# A nanobody against a DUF3253 domain-containing protein

The target, a DUF3253 domain-containing protein from Alphaproteobacteria: MTDPRAATLSLLAHRAPEATICPSEVARAISPDWRGAMPAVHFAIDGLVRDGLVRLSWKGQRLATRSGPYRIGHPDED

The starting nanobody, numbered sequentially rather than by an antibody scheme: QVQLQESGGGLVQAGGSLRLSCAASGNTFSLHNMGWYRQAPGKEREFVAAILGRDTLVYADSVKGRFTISRDNAKNTVYLQMNSLKPEDTAVYYCASLGRAYWGQGTQVTVSS

Co-folded model of the target and the binder:
């Protein structure tokens, strides 16, 4: 699995419905050089946010934009 | 409040097929990501399939090519078509909303060899 978009959705779906994952977990799933994969992972996750397929958070707070550390979860329509 | 109800389980021989349904009722406005999970005796609940947003589908490796998830938005119902069933597929199958986790009560699927 080398597509960061597909890897993100698969990892997230395989967890409990309310769970979150971190972007480094996605990077490690698609490349042995996970640090080198991080820019592609961030780019793909930005697309997933635009498509409404994931939601970003940090320390329990929803993030509107990616700027710093974040976790990835299913969107939760409040 | 959302209520999810599975149906369509039963006893089937290996190689057979079943179609599960998950009907949603109540305040279903936000139910865009839905999934199926299963739990066999003595095992942890495991992911089976999900439909995310309009048409993004995700499957566990163990069911790819055999199971198909689909949705009828007019009926607020998600389906799991299960073909080429194996004894290893024997489990209670649950539907769930993803994100804010609402769960159904489960439906038993038993596959005899």
């Amino acid at each position: 699995m080398t597509d960061p978009r597909a890897a993100t959705l698969s990892l997230l779906a395989h967890r409990a419905p309310e769970a979150t994952i971190c972007p480094s977990e996605v990077a490690r799933a698609i490349s042995p050089d996970w640090r080198g994969a991080m820019p592609a992972v961030h780019f793909a996750i930005d697309g997933l946010v635009r498509d409404g397929l994931v939601r970003l958070s940090w320390k329990g707070q929803r993030l509107a934009t990616r700027s710093g550390p974040y976790r990835i979860g299913h969107p939760d329509e409040d | 409040q959302v209520q999810l109800q599975e149906s369509g389980g039963g006893l089937v021989q290996a190689g057979g097929s079943l179609r599960l349904s998950c009907a949603a009722s109540g305040n279903t406005f936000s139910l865009h990501n839905m999934g199926w999970y299963r739990q066999a005796p003595g095992k942890e609940r495991e992911f089976v399939a999900a439909i995310l947003g309009r048409d993004t589908l995700v499957y566990a490796d163990s069911v790819k090519g055999r199971f198909t998830i689909s949705r009828d938005n007019a009926k607020n119902t998600v389906y799991l078509q299960m073909n080429s069933l194996k004894p290893e597929d024997t489990a209670v199958y649950y539907c769930a909303s993803l994100g804010r986790a609402y769960w159904g009560q489960g439906t038993q699927v038993t596959v005899s060899s």

All structures and binding changes here are computed predictions, unconfirmed by measurement.

## CDR2 and CDR3 at the target's helix and loops

Q: Trial 1 changes the binder's V to I at position 58 and L to A at position 98. V58 (CDR2) packs against target S10 and A13, L98 (CDR3) against target P17 and H74. Is predicted affinity intact?

A: No, it drops, and the starting design remains the parent. No reliable pose emerges. Alanine may be too short to span target P17 and H74, though neither substitution is tested alone.

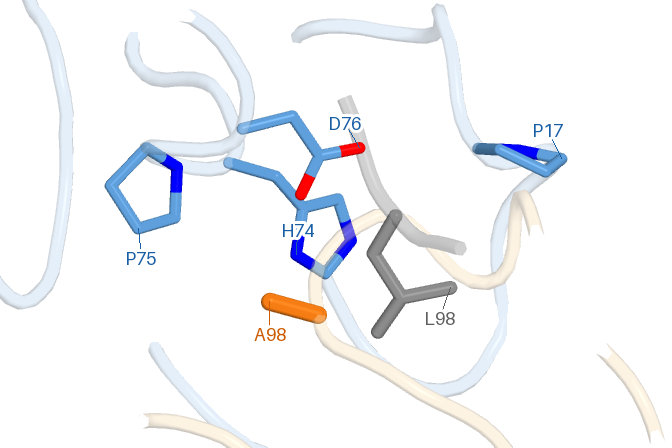
L to A at position 98 near target P17 and H74, with the old side chain gray, the new one orange and target residues blue. Here and below, any dashes link polar atoms that lie close in one sampled model; the text counts only contacts that most of the models share.

Q: Trial 2 changes G to V at position 99 and R to K at position 100, both in CDR3. G99 makes a backbone-to-backbone hydrogen bond with target P17; R100 grazes target D76. What happens to the interaction?

A: It is predicted to loosen, with no dependable pose. Lysine keeps the charge, so suspicion falls on valine, which restricts the backbone more than glycine.

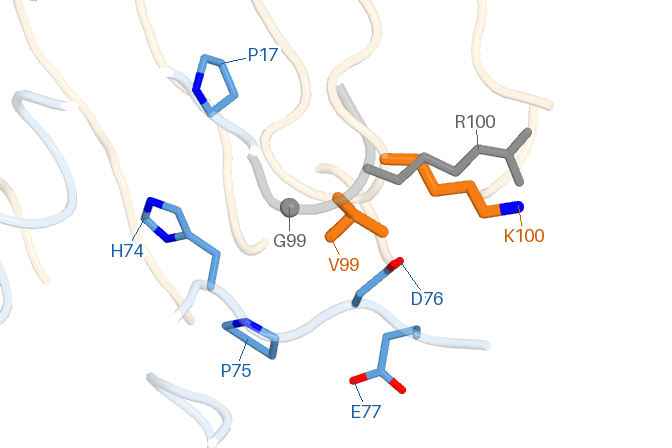
G to V at position 99 and R to K at position 100, overlaid on the parent's pose near target P17 and D76.

Q: Trial 3 changes V to N at position 58 and S to Y at position 97. V58 lies against target S10 and A13; S97 (CDR3) brushes target P17. Recognition would be impaired: true?

A: True, by prediction, and the binder's placement becomes uncertain. Polar asparagine may suit the helix poorly, or tyrosine may crowd CDR3.

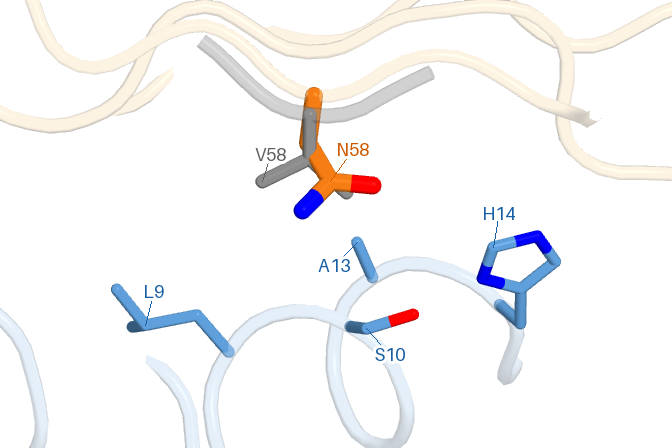
V to N at position 58 near target S10 and A13.

Q: Trial 4 changes L to Y at position 98 and R to H at position 100. L98 rests on target P17 and H74; R100 skims target D76. Gain, loss or neutral?

A: Neutral in the prediction, so the parent stays. Y98 keeps leucine's partners and also packs against target A13, hydrogen bonding to its backbone. H100 only grazes target D76 and E77. The ring apparently can replace leucine here, but extra contacts need not mean improvement.

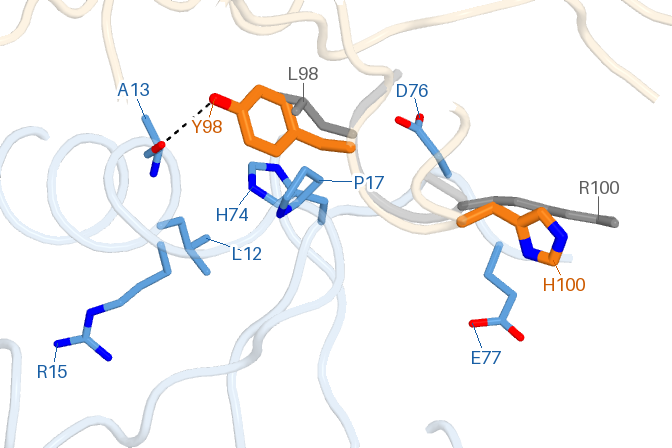
L to Y at position 98 and R to H at position 100 near target A13, P17, H74 and D76.

Q: Trial 5 changes L to N at position 98 and G to D at position 99. L98 covers target P17 and H74, and G99 bonds to that proline's backbone. Does affinity survive?

A: No, predicted affinity drops sharply, and no trustworthy pose is found. Asparagine gives up nonpolar surface, while aspartate may be repelled by target D76 and E77.

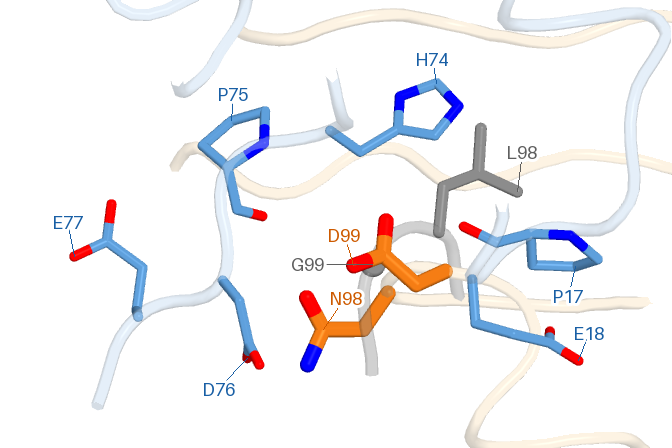
L to N at position 98 and G to D at position 99, overlaid on the parent's pose near target P17, H74 and D76.

Q: Trial 6 changes G to L at position 53 and G to R at position 99. Binder G53 (CDR2) just reaches target L53; G99 hydrogen bonds to target P17. How does the interaction respond?

A: It is predicted to loosen greatly, leaving the pose unresolved. Variants with either charge at 99 now fare badly, hinting that size or backbone shape matters more, though leucine could contribute.

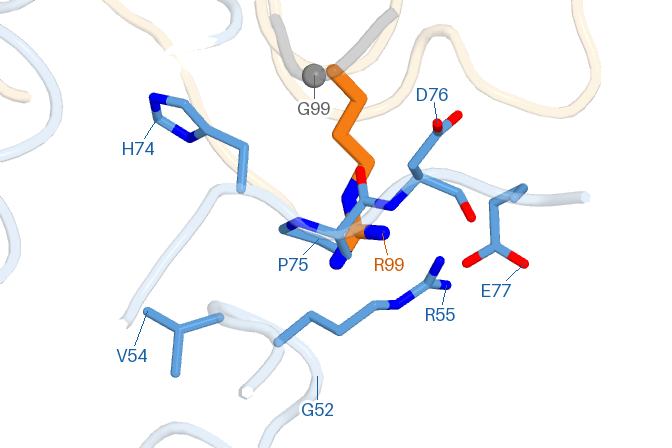
G to R at position 99, overlaid on the parent's pose near target H74, P75, D76 and E77.

Q: Trial 7 changes Y to T at position 59 and L to N at position 98. Y59 (CDR2) lightly touches target H14; L98 packs against target P17 and H74. Would recognition suffer?

A: Yes, it is predicted to suffer, and the pose is uncertain. Both N98 variants lose ground, consistent with a need for a large, mostly nonpolar side chain.

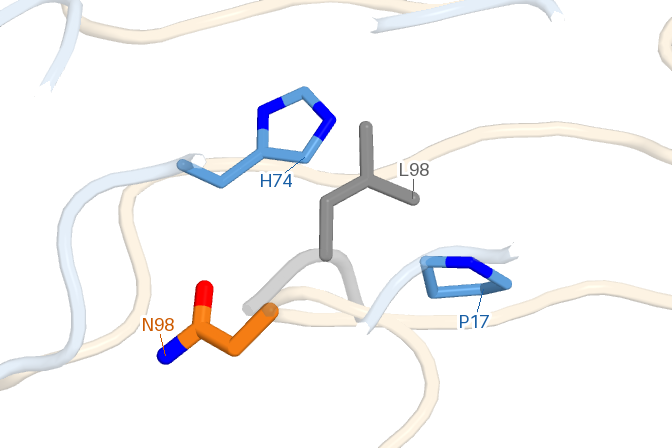
L to N at position 98, overlaid on the parent's pose near target P17 and H74.

## Around target L9 and L53

Q: Trial 8 changes H to R at position 32 and T to D at position 56. H32 (CDR1) grazes target E77; T56 (CDR2) grazes target L9 and L53. Gain, loss or neutral?

A: A predicted gain, and this becomes the parent. D56 forms a salt bridge with target R5 and packs against target L9, while R32 has no lasting contact. Binder N33 gains a hydrogen bond to target L53's backbone, and R100 a backbone bond to target D76; binder Y37 loses its bond to target A13. The salt bridge plausibly helps, but R32 could act indirectly.

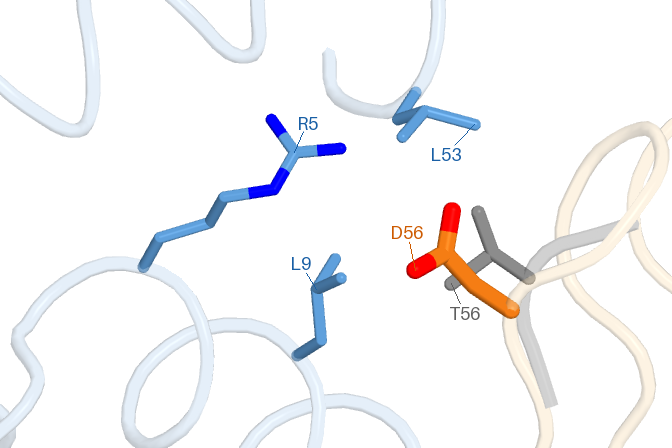
T to D at position 56 near target R5, L9 and L53.

Q: Trial 9 changes D to I at position 56 and V to I at position 58. D56 pairs with target R5 and touches target L9; V58 sits on target S10 and A13. Is affinity preserved?

A: Predicted affinity actually increases, and both substitutions carry forward. I56 gives up the salt bridge but packs against target L9 and L53, while I58 keeps valine's partners. Covering these leucines seems worth more than pairing charges. I58's presence here also points to alanine as the problem in trial 1.

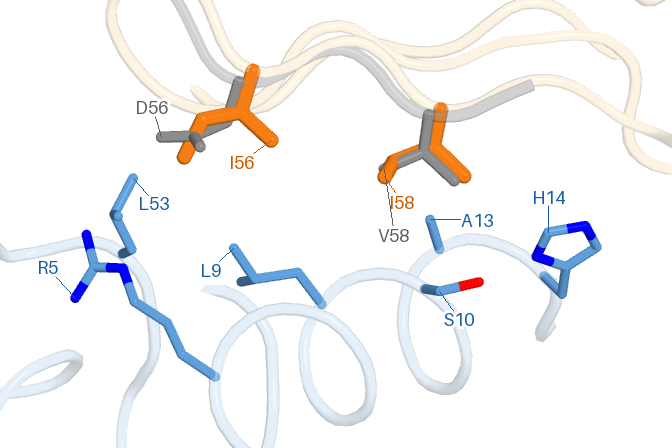
D to I at position 56 and V to I at position 58 near target R5, L9, A13 and L53.

Q: Trial 10 changes L to P at position 52 and R to Q at position 100. L52 (CDR2) packs against target L9; R100 lightly contacts target D76. What does this do to the interaction?

A: It loosens markedly in the prediction. P52 only brushes target L53, and binder A101 leaves target P17, although Q100 packs against target D76 and I58 reaches target L9. Proline may distort CDR2, and glutamine removes a positive charge beside an acidic stretch.

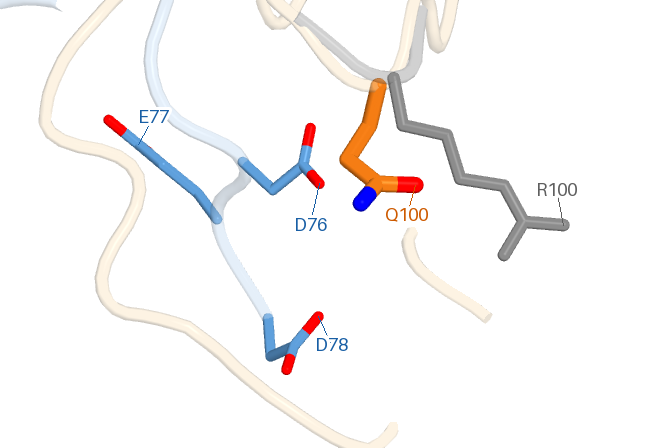
R to Q at position 100 near target D76, E77 and D78.

Q: Trial 11 changes A to V at position 50 and G to F at position 53, both in CDR2. A50 grazes target A13, and binder G53 grazes target L53. Recognition would be impaired: true?

A: Not true; it is predicted to improve, giving a new parent. V50 remains marginal, but F53 packs against target G52 and L53. Binder R54 now contacts target D51 and hydrogen bonds to its backbone, and I58 reaches target L9. The ring probably covers unused surface, offsetting binder L52's lost packing and the hydrogen bonds lost from binder N33 and Y37 to target H74 and R15. Valine may contribute too.

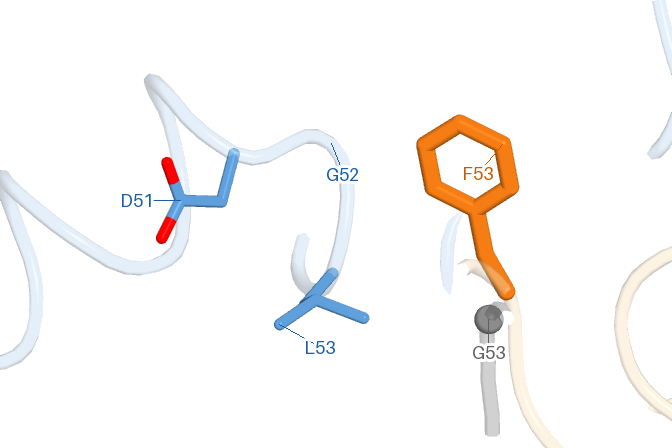
G to F at position 53 near target D51, G52 and L53.

## Along the target's P17 and H74 loops

Q: Trial 12 changes L to Q at position 52 and L to R at position 98. L52 now only skims target L9 and H74; L98 packs against target P17 and H74. Gain, loss or neutral?

A: A large predicted loss, without a convincing pose. Both substitutions put polar groups where leucine was, and arginine's length evidently may not make up for its charge.

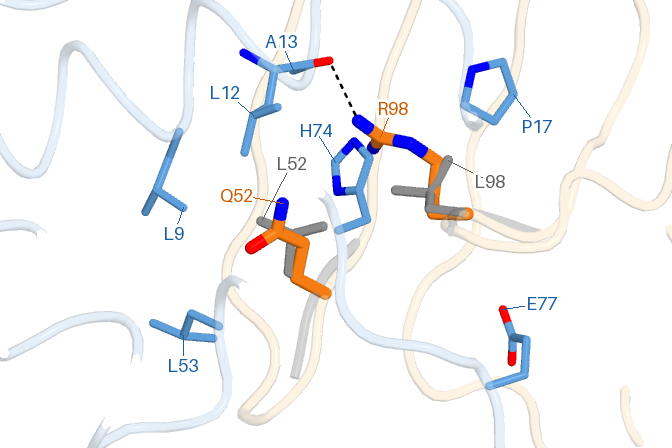
L to Q at position 52 and L to R at position 98 near target L9, P17 and H74.

Q: Trial 13 changes G to S at position 99 and A to G at position 101. G99 bonds to target P17's backbone; A101 (CDR3) packs against target P17 and E18. Does affinity hold?

A: No, predicted affinity falls steeply. S99 loses the bond and only brushes target H74 through E77, while G101 hardly touches alanine's partners. Binder F53 and R54 lose contact with target G52 and D51, suggesting that disturbing CDR3 shifts the whole binder.

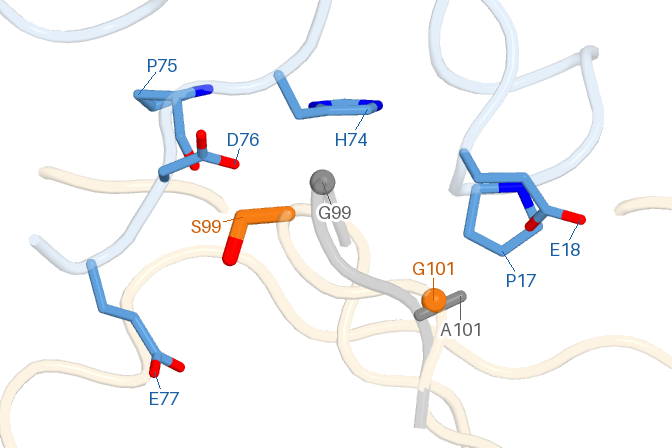
G to S at position 99 and A to G at position 101 near target P17, E18 and H74.

Q: Trial 14 changes L to I at position 52 and G to T at position 99. L52 grazes target L9 and H74; G99 holds target P17's backbone. What becomes of the interaction?

A: It is predicted to loosen severely. I52 just reaches target L53. T99 packs against target P75 and E77 and hydrogen bonds to the latter, but the bond to target P17 disappears, as does binder R100's to target D76. A side chain at 99 seems to displace the loop.

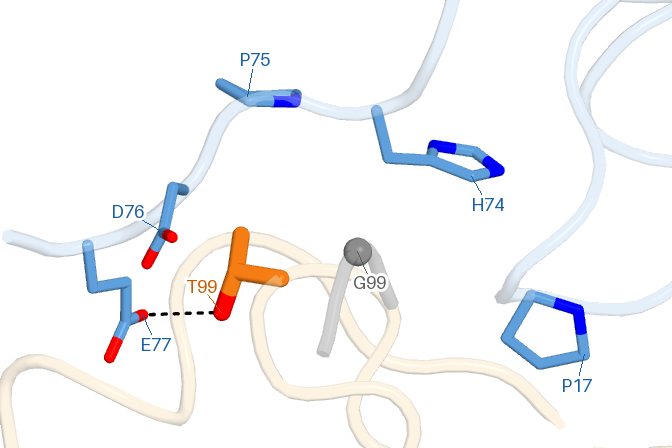
G to T at position 99 near target P17, P75 and E77.

Q: Trial 15 changes M to I at position 34 and L to Y at position 98. M34 (CDR1) makes no stable target contact; L98 lies on target P17 and H74. Would recognition be impaired?

A: Yes, heavily, by prediction. I34 stays off the target and Y98 keeps leucine's partners. Binder Y37 gains hydrogen bonds, but F53 leaves target G52 and R54 loses its bond to target D51. The contacts hardly explain so large a drop. Since trial 4 tolerates tyrosine, isoleucine may disturb the nanobody's core, or tyrosine may suit this parent less.

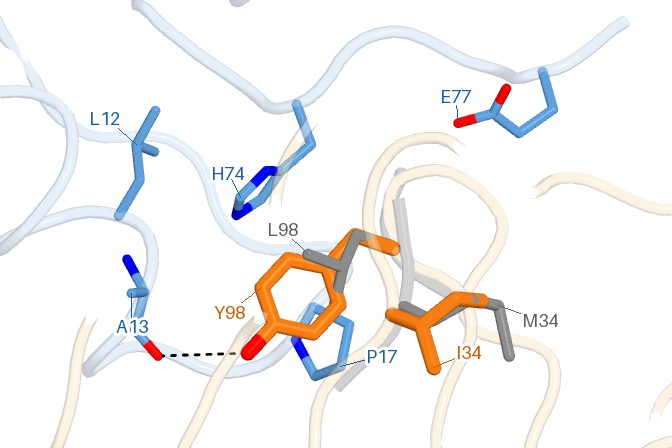
M to I at position 34 and L to Y at position 98, with target A13, P17 and H74.

## The flanks of the interface

Q: Trial 16 changes V to F at position 50 and A to Y at position 101. V50 brushes target A13; A101 sits against target P17 and E18. Gain, loss or neutral?

A: A large predicted loss, with no reliable placement. Either ring may be too bulky for the space available.

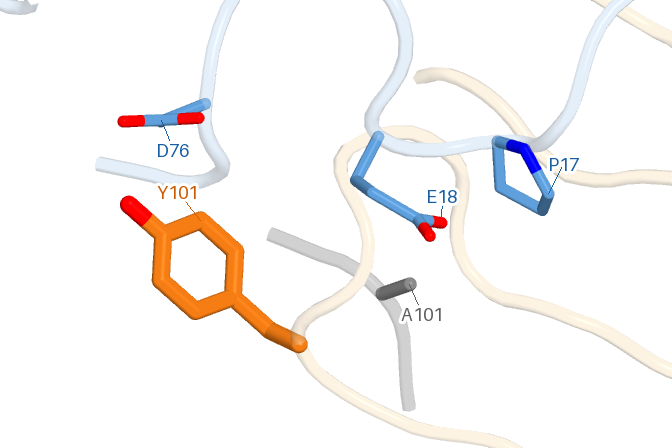
A to Y at position 101, overlaid on the parent's pose near target P17 and E18.

Q: Trial 17 changes I to L at position 56 and I to N at position 58. I56 packs against target L9 and L53, I58 against target L9 and A13. Is affinity left intact?

A: No, predicted affinity drops sharply. L56 keeps only target L53, and N58 only target A13. Binder R54's hydrogen bond and A101's packing on target P17 also go. Uncovering target L9 is a likely cause.

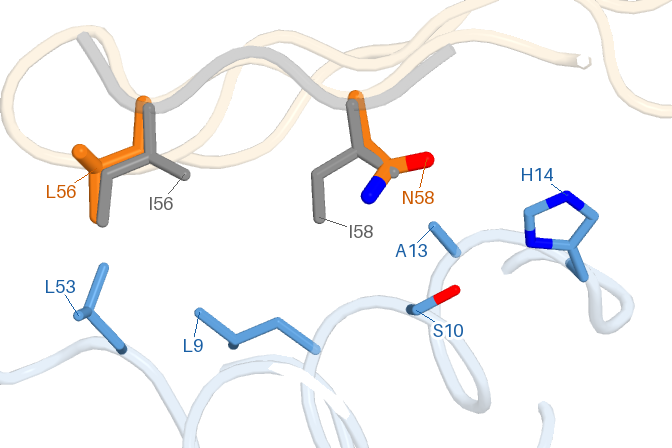
I to L at position 56 and I to N at position 58 near target L9, A13 and L53.

Q: Trial 18 changes N to T at position 33 and F to G at position 53. N33 (CDR1) grazes target P75; F53 covers target G52 and L53. How does the interaction fare?

A: It is predicted to loosen greatly. T33 only skims target H74 and P75, and binder G53 has no steady contact. Binder R54 leaves target D51, and A101 leaves target P17. This mirrors trial 11 and supports a role for the ring, though threonine may share the blame.

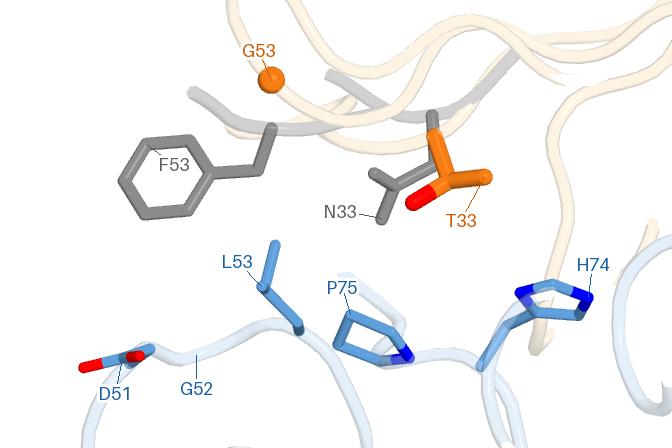
N to T at position 33 and F to G at position 53 near target D51, G52, L53 and P75.

## What the target wants

The best design comes from trial 11 and carries R32, V50, F53, I56 and I58. It is predicted to bind far better than the start, with a confidently modelled interface.

Its sequence: QVQLQESGGGLVQAGGSLRLSCAASGNTFSLRNMGWYRQAPGKEREFVAVILFRDILIYADSVKGRFTISRDNAKNTVYLQMNSLKPEDTAVYYCASLGRAYWGQGTQVTVSS

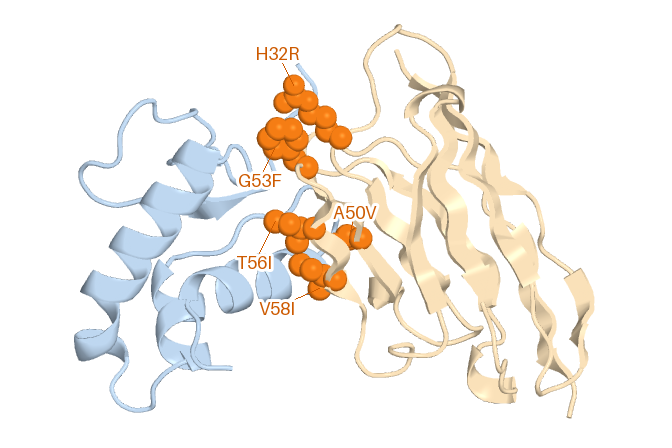
The final complex, target pale blue and binder pale orange, with side chains that differ from the start as orange spheres.

The predictions favor a nonpolar CDR2 face: an aromatic ring at 53 against target G52 and L53, and isoleucines at 56 and 58 over target L9, A13 and L53. Binder R54 bonds to target D51's backbone, and framework F47 covers target A13 and H14.

They also favor enclosing target P17 with framework Y37 and W103, leucine at 98, glycine at 99 for the backbone bond, and a small alanine at 101, with binder R100 against target D76.

Though substitutions are tested only in pairs, the predictions argue against any side chain at 99, small or strongly polar residues at 98, asparagine at 58, added rings at 50 and 101, and replacing binder L52 or M34.